# Tuning a nanobody against the acetylase RimI

The target is ribosomal protein S18 acetylase RimI from Anaerocolumna.

Target sequence: MSYTIRKLEMNEIDEALSLVWEVFLEFEAPNYPDEGIRTFENTIIKNEEFKNRISSGDQIMFGAFYRNRLIGIASISLRNHISLLFVHKDYHWKGVATSLFEHLLRDLKNRGIKKITVHSSRYGIPFYHKMGFKDLDVEQIKNGIPHTPMVYTD

Starting nanobody, numbered sequentially along the chain: QVQLVESGGGLAKPGGSLRLSCVATGTIISLNDAGWYRQAPGKDRELVAEITTSGSTEYADSVKGRFTISRDDAKNAVYLQMSDLKSEDTAVYYCNIEKPSKRNPFGLGKNYWGQGTRVTVSS

The two are predicted to dock like this:
């Protein structure tokens, strides 16, 4: 399967967040209390401050595209913290998440950065372990969102 | 209200040294991840060095072994000691902190930036 990965433009962010919300509701939300679902919605999906981070360059989103269709996204901060990594349900198990992460890693290595962090959901932990991340701490719960701080070092 | 004020920039010759200072008001600097970024004309802003709340440090490969980031809690400041300066180090240097949000489980704190201090390295 041939797909491309590139930085998203501002006019593509709403489509990206719609993809994120769809995938979150199907695969992440079943493991959260209602409070956690609303936290994700209010902090990421409906949050103008998050969009402002993207427009200011404090947050960068990359998209994976197959036949001009957005099939996955990754989002990373200026301090190399992954905030989002989501793949359209019809494209799971086809290496899209790995390719998105490898794109991020290559870009950061070209700029001399050796450390990447994430707050992984329970669903995401096996993926990040496979990519070489190690746990920094035990699972924590904040505003209904269970998360595990993890780090990748080169 | 968080404010960051950089100082210590200026003109240096290759091989020279400068020490940048960033003094914070409106927050306690040791409770935030802090760092120095730089931007040369026509280029993207890039990370130079960071120091976390735990005191761990990280450096870009281009400055490793030449620059040292440090923090002085008594003065509420973060510093960048620059040694063995090269023409490639010419840029505006910005102090940054990321203030953690107690309500954000995704690790997305609020970024604050200083106004920048110019460093010029020329022979």
């Amino acid at each position: 399967m041939s797909y491309t990965i590139r930085k998203l433009e501002m006019n593509e962010i709403d489509e990206a967040l719609s993809l994120v919300w769809e995938v979150f509701l199907e695969f992440e939300a079943p493991n959260y209390p209602d409070e956690g679902i609303r936290t994700f919605e209010n902090t990421i999906i409906k949050n103008e401050e998050f969009k402002n981070r993207i427009s200011s360059g404090d947050q960068i989103m990359f998209g994976a595209f197959y036949r001009n269709r957005l099939i996955g996204i990754a989002s990373i901060s200026l301090r190399n913290h992954i905030s989002l990594l989501f793949v359209h349900k019809d494209y799971h198990w086809k290496g899209v998440a790995t390719s998105l992460f490898e794109h991020l890693l290559r870009d950061l290595k070209n700029r001399g950065i050796k450390k990447i962090t994430v707050h992984s959901s329970r669903y995401g932990i096996p993926f990040y372990h496979k990519m070489g991340f190690k746990d920094l701490d035990v699972e924590q719960i904040k505003n209904g969102i269970p998360h595990t701080p993890m780090v990748y070092t080169d | 209200q968080v404010q960051l004020v950089e100082s210590g920039g200026g003109l240096a010759k290759p091989g020279g040294s400068l020490r940048l200072s960033c003094v914070a008001t409106g927050t306690i600097i040791s409770l935030n991840d802090a760092g120095w970024y730089r931007q040369a004309p026509g280029k993207d802003r890039e990370l130079v060095a960071e120091i976390t709340t735990s005191g761990s440090t990280e450096y870009a490969d281009s400055v490793k072994g030449r620059f040292t980031i440090s923090r002085d809690d008594a003065k509420n400041a973060v510093y960048l000691q620059m040694s063995d300066l090269k023409s490639e180090d010419t840029a505006v240097y910005y102090c940054n902190i990321e203030k953690p949000s107690k309500r954000n489980p995704f690790g997305l704190g609020k970024n604050y930036w200083g106004q920048g201090t110019r460093v010029t390295v020329s022979s």

All structures are predicted, and every effect comes from comparing modelled interfaces rather than from measurement.

## Candidate 1: Y59K/I97G

With Y59K in CDR2 and I97G in CDR3, predicted affinity decreases sharply. In the starting design, Y59 only grazes target G112 and I97 only grazes target R79. The candidate has no reliable pose, so there are no new contacts to compare. Glycine may loosen the base of CDR3, or lysine may sit badly near a basic stretch of the target, but we cannot separate the two. The starting design remains the parent.

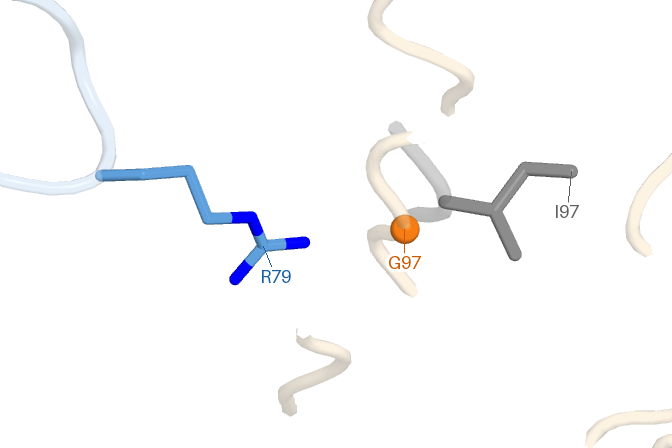
I97G near target R79, with the old side chain in gray, the new one in orange and the target in blue. These views use one predicted model apiece and draw its polar contacts as dashes; the description keeps to bonds found in a majority of the models.

## Candidate 2: R103E/N104D

R103E/N104D, both in CDR3, increases predicted affinity. Position 103 keeps its backbone hydrogen bond to target N143, while position 104 trades light contact with target T43, K142 and N143 for light contact with H119. Nearby, binder P105 gains packing against target H147, and binder L108 loses it against S83.

No new salt bridge appears, but a more acidic loop plausibly suits the neighborhood of target K142. The gain belongs to the pair, which becomes the parent.

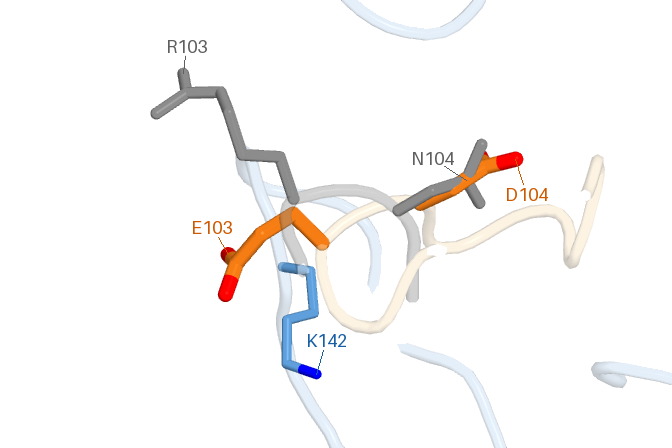
R103E/N104D near target K142, with the old binder superimposed on the new pose.

## Candidate 3: G107R

Predicted affinity is essentially unchanged by G107R in CDR3. The glycine makes a backbone hydrogen bond to target H119, whereas the arginine lies against H81 and H119 and hydrogen-bonds to T117. Binder E98 also gains a salt bridge to target R79. However, binder F106 loses its packing on target T39 and its backbone hydrogen bond to H81. The gains and losses seem to cancel, and the parent keeps its glycine.

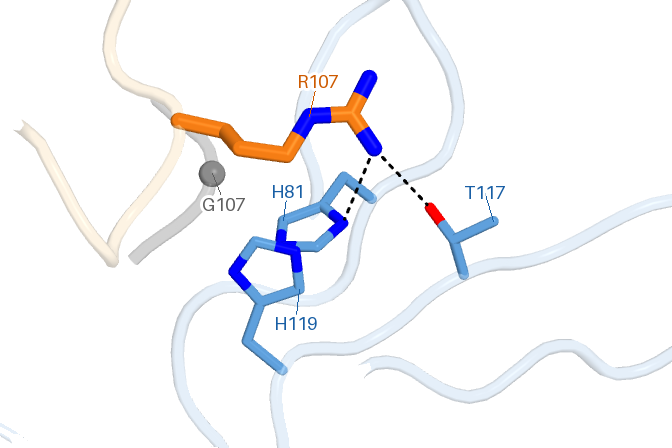
G107R with target H81, T117 and H119.

## Candidate 4: I97V/E98D

I97V/E98D shortens adjacent CDR3 side chains, and predicted affinity decreases steeply. Valine brushes target R79 just as isoleucine does, and D98 still rests against R79 and even gains a salt bridge to it. The visible loss is in CDR1, where binder D33 no longer packs against that arginine.

That hardly explains so large a drop, though smaller side chains might support the loop less well. An added salt bridge evidently guarantees nothing, and the parent stays.

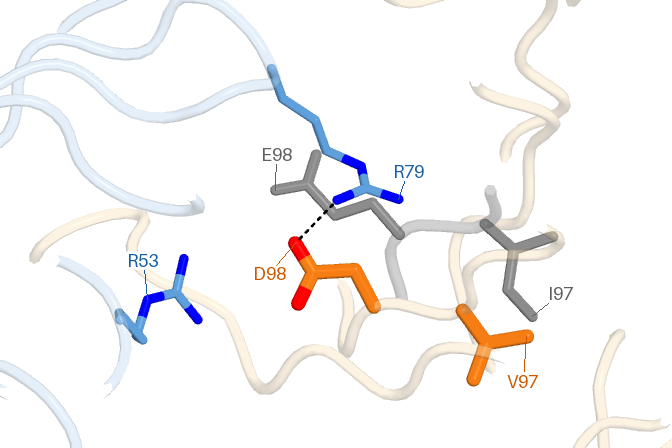
I97V/E98D with target R53 and R79.

## Candidate 5: N111F

Placing N111F late in CDR3 increases predicted affinity. The asparagine packs only against target D58, but the phenylalanine reaches R53, D58, S77, L78 and R79. Binder N96 also gains a backbone hydrogen bond to R79.

Although the patch looks polar, the leucine and the aliphatic stems of the arginines offer a good surface for an aromatic ring, which probably covers space the asparagine leaves open. F111 is carried into the new parent.

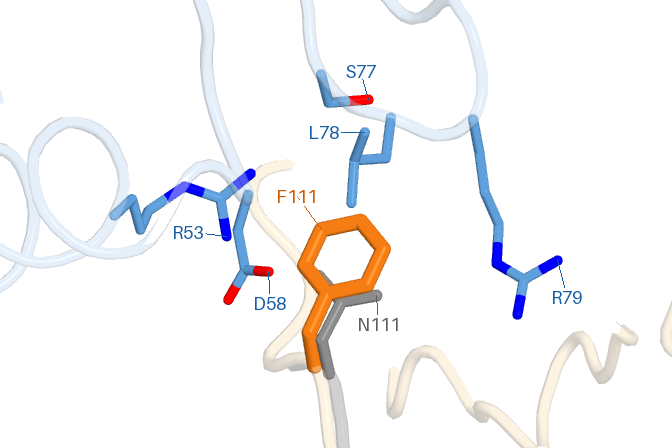
N111F among target R53, D58, S77, L78 and R79.

## Candidate 6: A34M/K99I

For A34M in CDR1 with K99I in CDR3, predicted affinity decreases. Position 34 is at the fringe of target R79 before and after, and position 99 has no persistent target contact either way. Binder D33 gains a backbone hydrogen bond to R79 and binder P105 picks up target T39, but binder G107 loses its backbone hydrogen bond to target H119. The effect may be indirect, through the set of the loops. Neither change is kept.

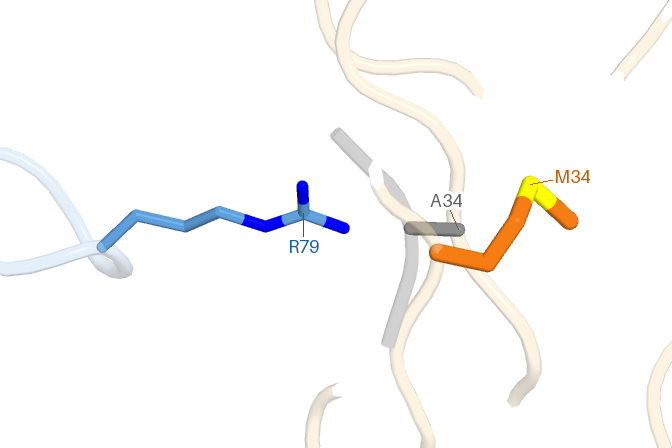
A34M beside target R79.

## Candidate 7: K102R

K102R in CDR3 leaves predicted affinity about where it is. Both residues hydrogen-bond to target K142 through the backbone, and the charge is conserved, so the interface has little reason to notice the exchange. The parent retains lysine.

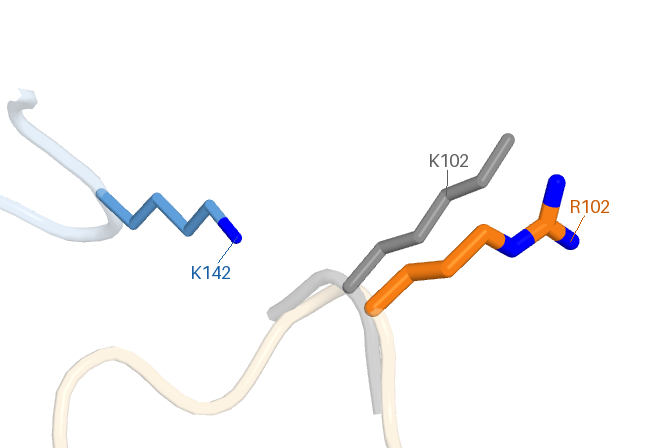
K102R next to target K142.

## Candidate 8: A34M/K102S

Combining A34M in CDR1 with K102S in CDR3 decreases predicted affinity. Methionine again makes only marginal contact with target R79. At 102, the backbone hydrogen bond to target K142 fades to a light touch, while binder P105 gains packing on target T39. The lost bond could matter, but A34M is common to this candidate and candidate 6, so we cannot blame the serine. The parent is unchanged.

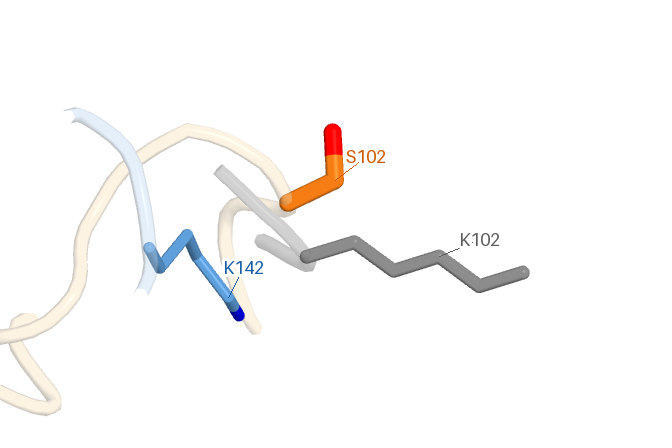
K102S next to target K142.

## Candidate 9: T52L/E58D

The CDR2 pair T52L/E58D has no appreciable effect on predicted affinity. Binder T52 has no lasting contact, and leucine just reaches target K115. The acid at binder position 58 shifts from skimming target K115 to skimming K114, without a salt bridge in either case. These look like peripheral contacts of little weight, and the pair is not adopted.

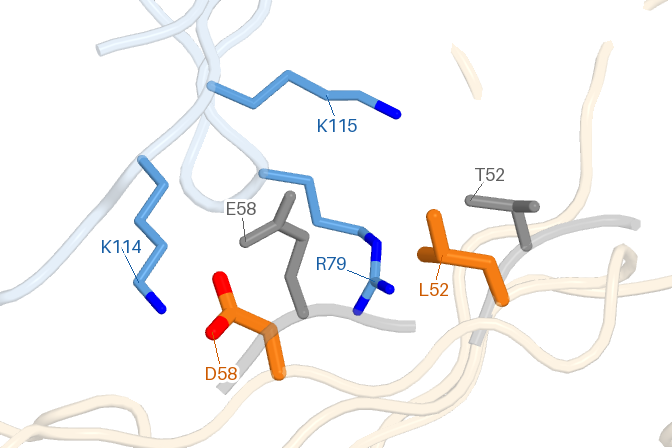
T52L/E58D with target R79, K114 and K115.

## Candidate 10: A34M/E58D

Predicted affinity decreases with A34M in CDR1 and E58D in CDR2. Position 34 still only brushes target R79, the shorter acid at 58 loses its faint contact with target K115, and binder L108 stops packing against target R53. Since E58D is tolerated alongside T52L, suspicion falls on the methionine. The parent stays.

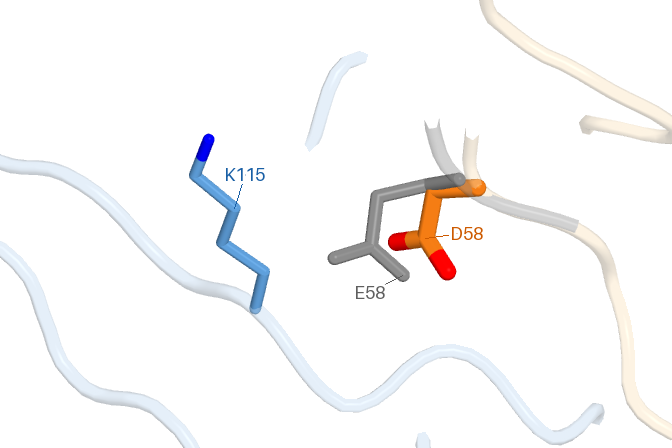
E58D near target K115.

## Candidate 11: A34M

On its own, A34M in CDR1 decreases predicted affinity. Its contact with target R79 is as slight as alanine's. Elsewhere there are even gains: binder E58 packs against target I113 and hydrogen-bonds to the backbone of K114, and binder D61 meets target R111.

The contacts do not explain the loss, but this candidate isolates the methionine, which could also account for candidates 6, 8 and 10. One inference is that its bulk crowds the nanobody's own loops. Alanine is retained.

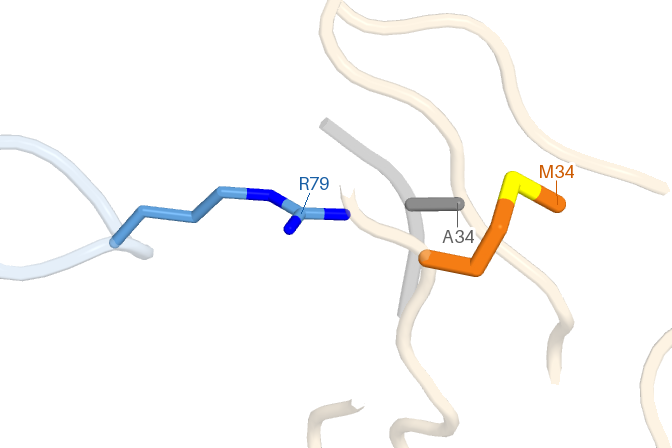
A34M, as a single change, beside target R79.

## Candidate 12: L31D/T52L

With L31D in CDR1 and T52L in CDR2, predicted affinity holds level. Neither position engages the target consistently, before or after. The new charge and the new hydrophobic group seem to lie outside the working interface, and the parent is kept.

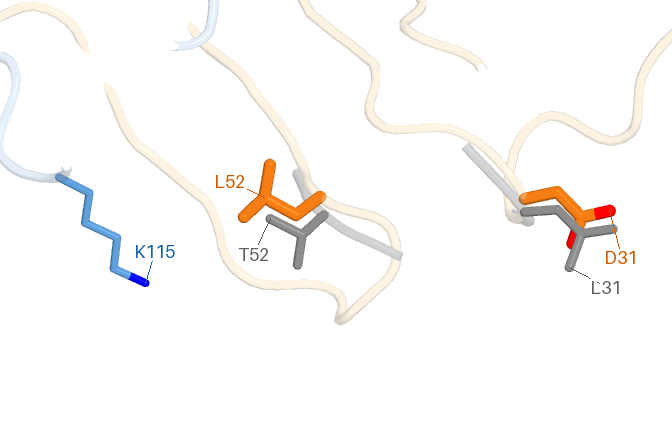
L31D/T52L with target K115.

## Candidate 13: Y59W/N96R

Y59W in CDR2 together with N96R in CDR3 produces a large decrease in predicted affinity. Tryptophan loses the tyrosine's glancing contact with target G112. N96 hydrogen-bonds to target R79 through both side-chain and backbone interactions, and arginine gives these up for a salt bridge to target D58, bringing its positive charge close to R79.

The framework suffers too: binder Y37 loses its hydrogen bond to the backbone of target L78, and binder L47 and D61 come away from target I113 and G112, respectively. Repulsion from R79 is a plausible cause, although the tryptophan may contribute. Both changes are dropped.

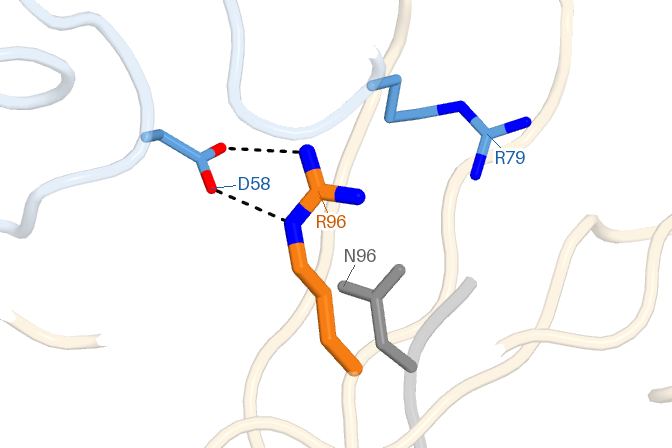
N96R with target D58 and R79.

## Candidate 14: F111L

Predicted affinity decreases when CDR3 takes F111L. Leucine keeps the contacts with target R53 and D58 but not those with S77, L78 and R79, and binder L108 also loses R53. Taken with the original asparagine, this suggests that hydrophobicity alone is insufficient and that the site favors the breadth of a flat ring. Phenylalanine stays in the parent.

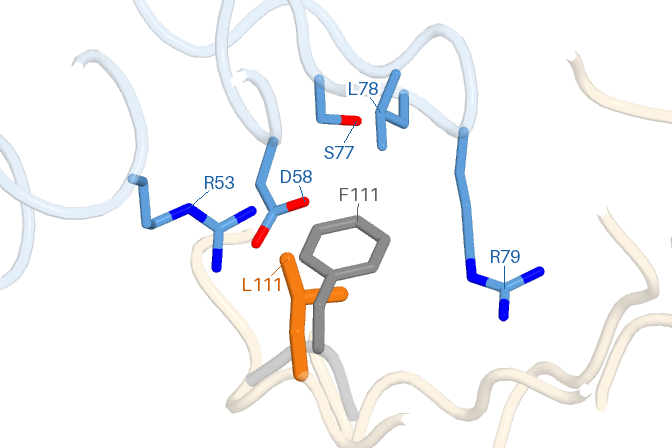
F111L among target R53, D58, S77, L78 and R79.

## Candidate 15: T52L/P100K

Pairing T52L in CDR2 with P100K in CDR3 increases predicted affinity. L52 gains a faint contact with target K115, position 100 has no regular target contact as either residue, and binder F111 loses its packing against target R53.

None of this accounts for the gain. T52L appears in two neutral candidates, which hints that replacing the proline lets CDR3 settle better, but P100K is not tested alone. Both changes enter the parent.

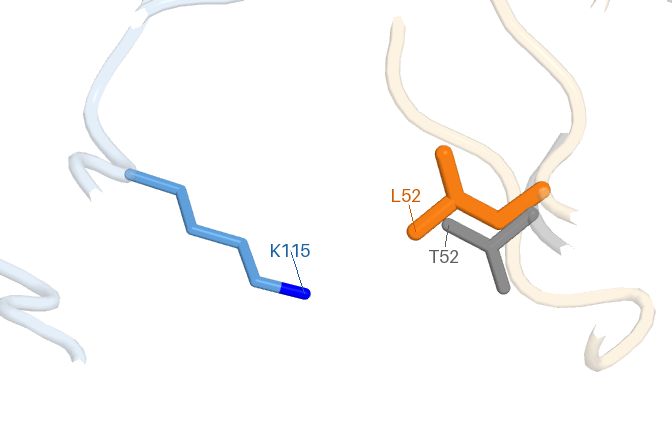
T52L near target K115.

## Candidate 16: T53S/K102S

T53S in CDR2 with K102S in CDR3 makes little difference to predicted affinity. Position 53 stays out of steady contact, and S102 preserves the backbone hydrogen bond to target K142. As with K102R, this suggests that the main chain matters more here than the side chain. The parent stands.

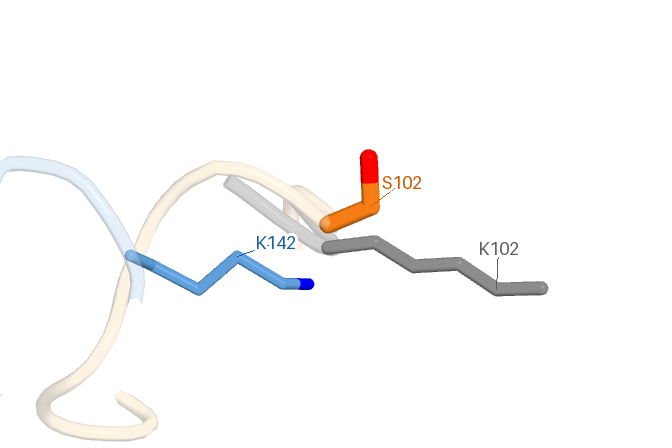
K102S with target K142.

## The final design and what the target favors

The best design is candidate 15, which carries T52L/P100K/R103E/N104D/N111F. Its modelled interface is confident, and its predicted affinity is far higher than that of the starting nanobody.

Final sequence: QVQLVESGGGLAKPGGSLRLSCVATGTIISLNDAGWYRQAPGKDRELVAEILTSGSTEYADSVKGRFTISRDDAKNAVYLQMSDLKSEDTAVYYCNIEKKSKEDPFGLGKFYWGQGTRVTVSS

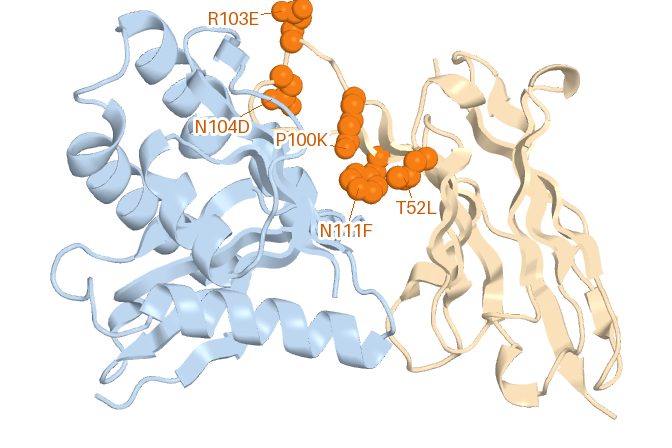
The whole final complex, with the target in pale blue, the binder in pale orange and the side chains that differ from the start as orange spheres.

The predictions favor a CDR3 that combines hydrophobic packing with backbone hydrogen bonds. Binder P105 lies against target K142, I145 and H147, F106 against T39, F40, T43, I44 and I145, and L108 against F50 and R53. These three are never varied, so their importance is inferred from contacts. Backbone bonds tie the same loop to target R53, H81, H119, K142 and N143. Within it, the acidic pair E103/D104 is favored, while 102 and 107 tolerate some variation.

The other focus is target L78 and R79. Acidic or neutral polar side chains suit the arginine, which is held by binder D33, E50, N96 and E98, while framework Y37 and W113 cover the leucine. At binder position 111, an aromatic ring spanning target D58 and S77 to R79 does better than asparagine or leucine. L52/K100 is favored as a pair, for reasons the contacts leave open.

The models argue against methionine at binder position 34 and against Y59K/I97G, I97V/E98D and Y59W/N96R. Those pairs cannot be split into individual effects, but each alters residues 96 to 98. The cautious course is to preserve that segment and keep positive charge away from target R79.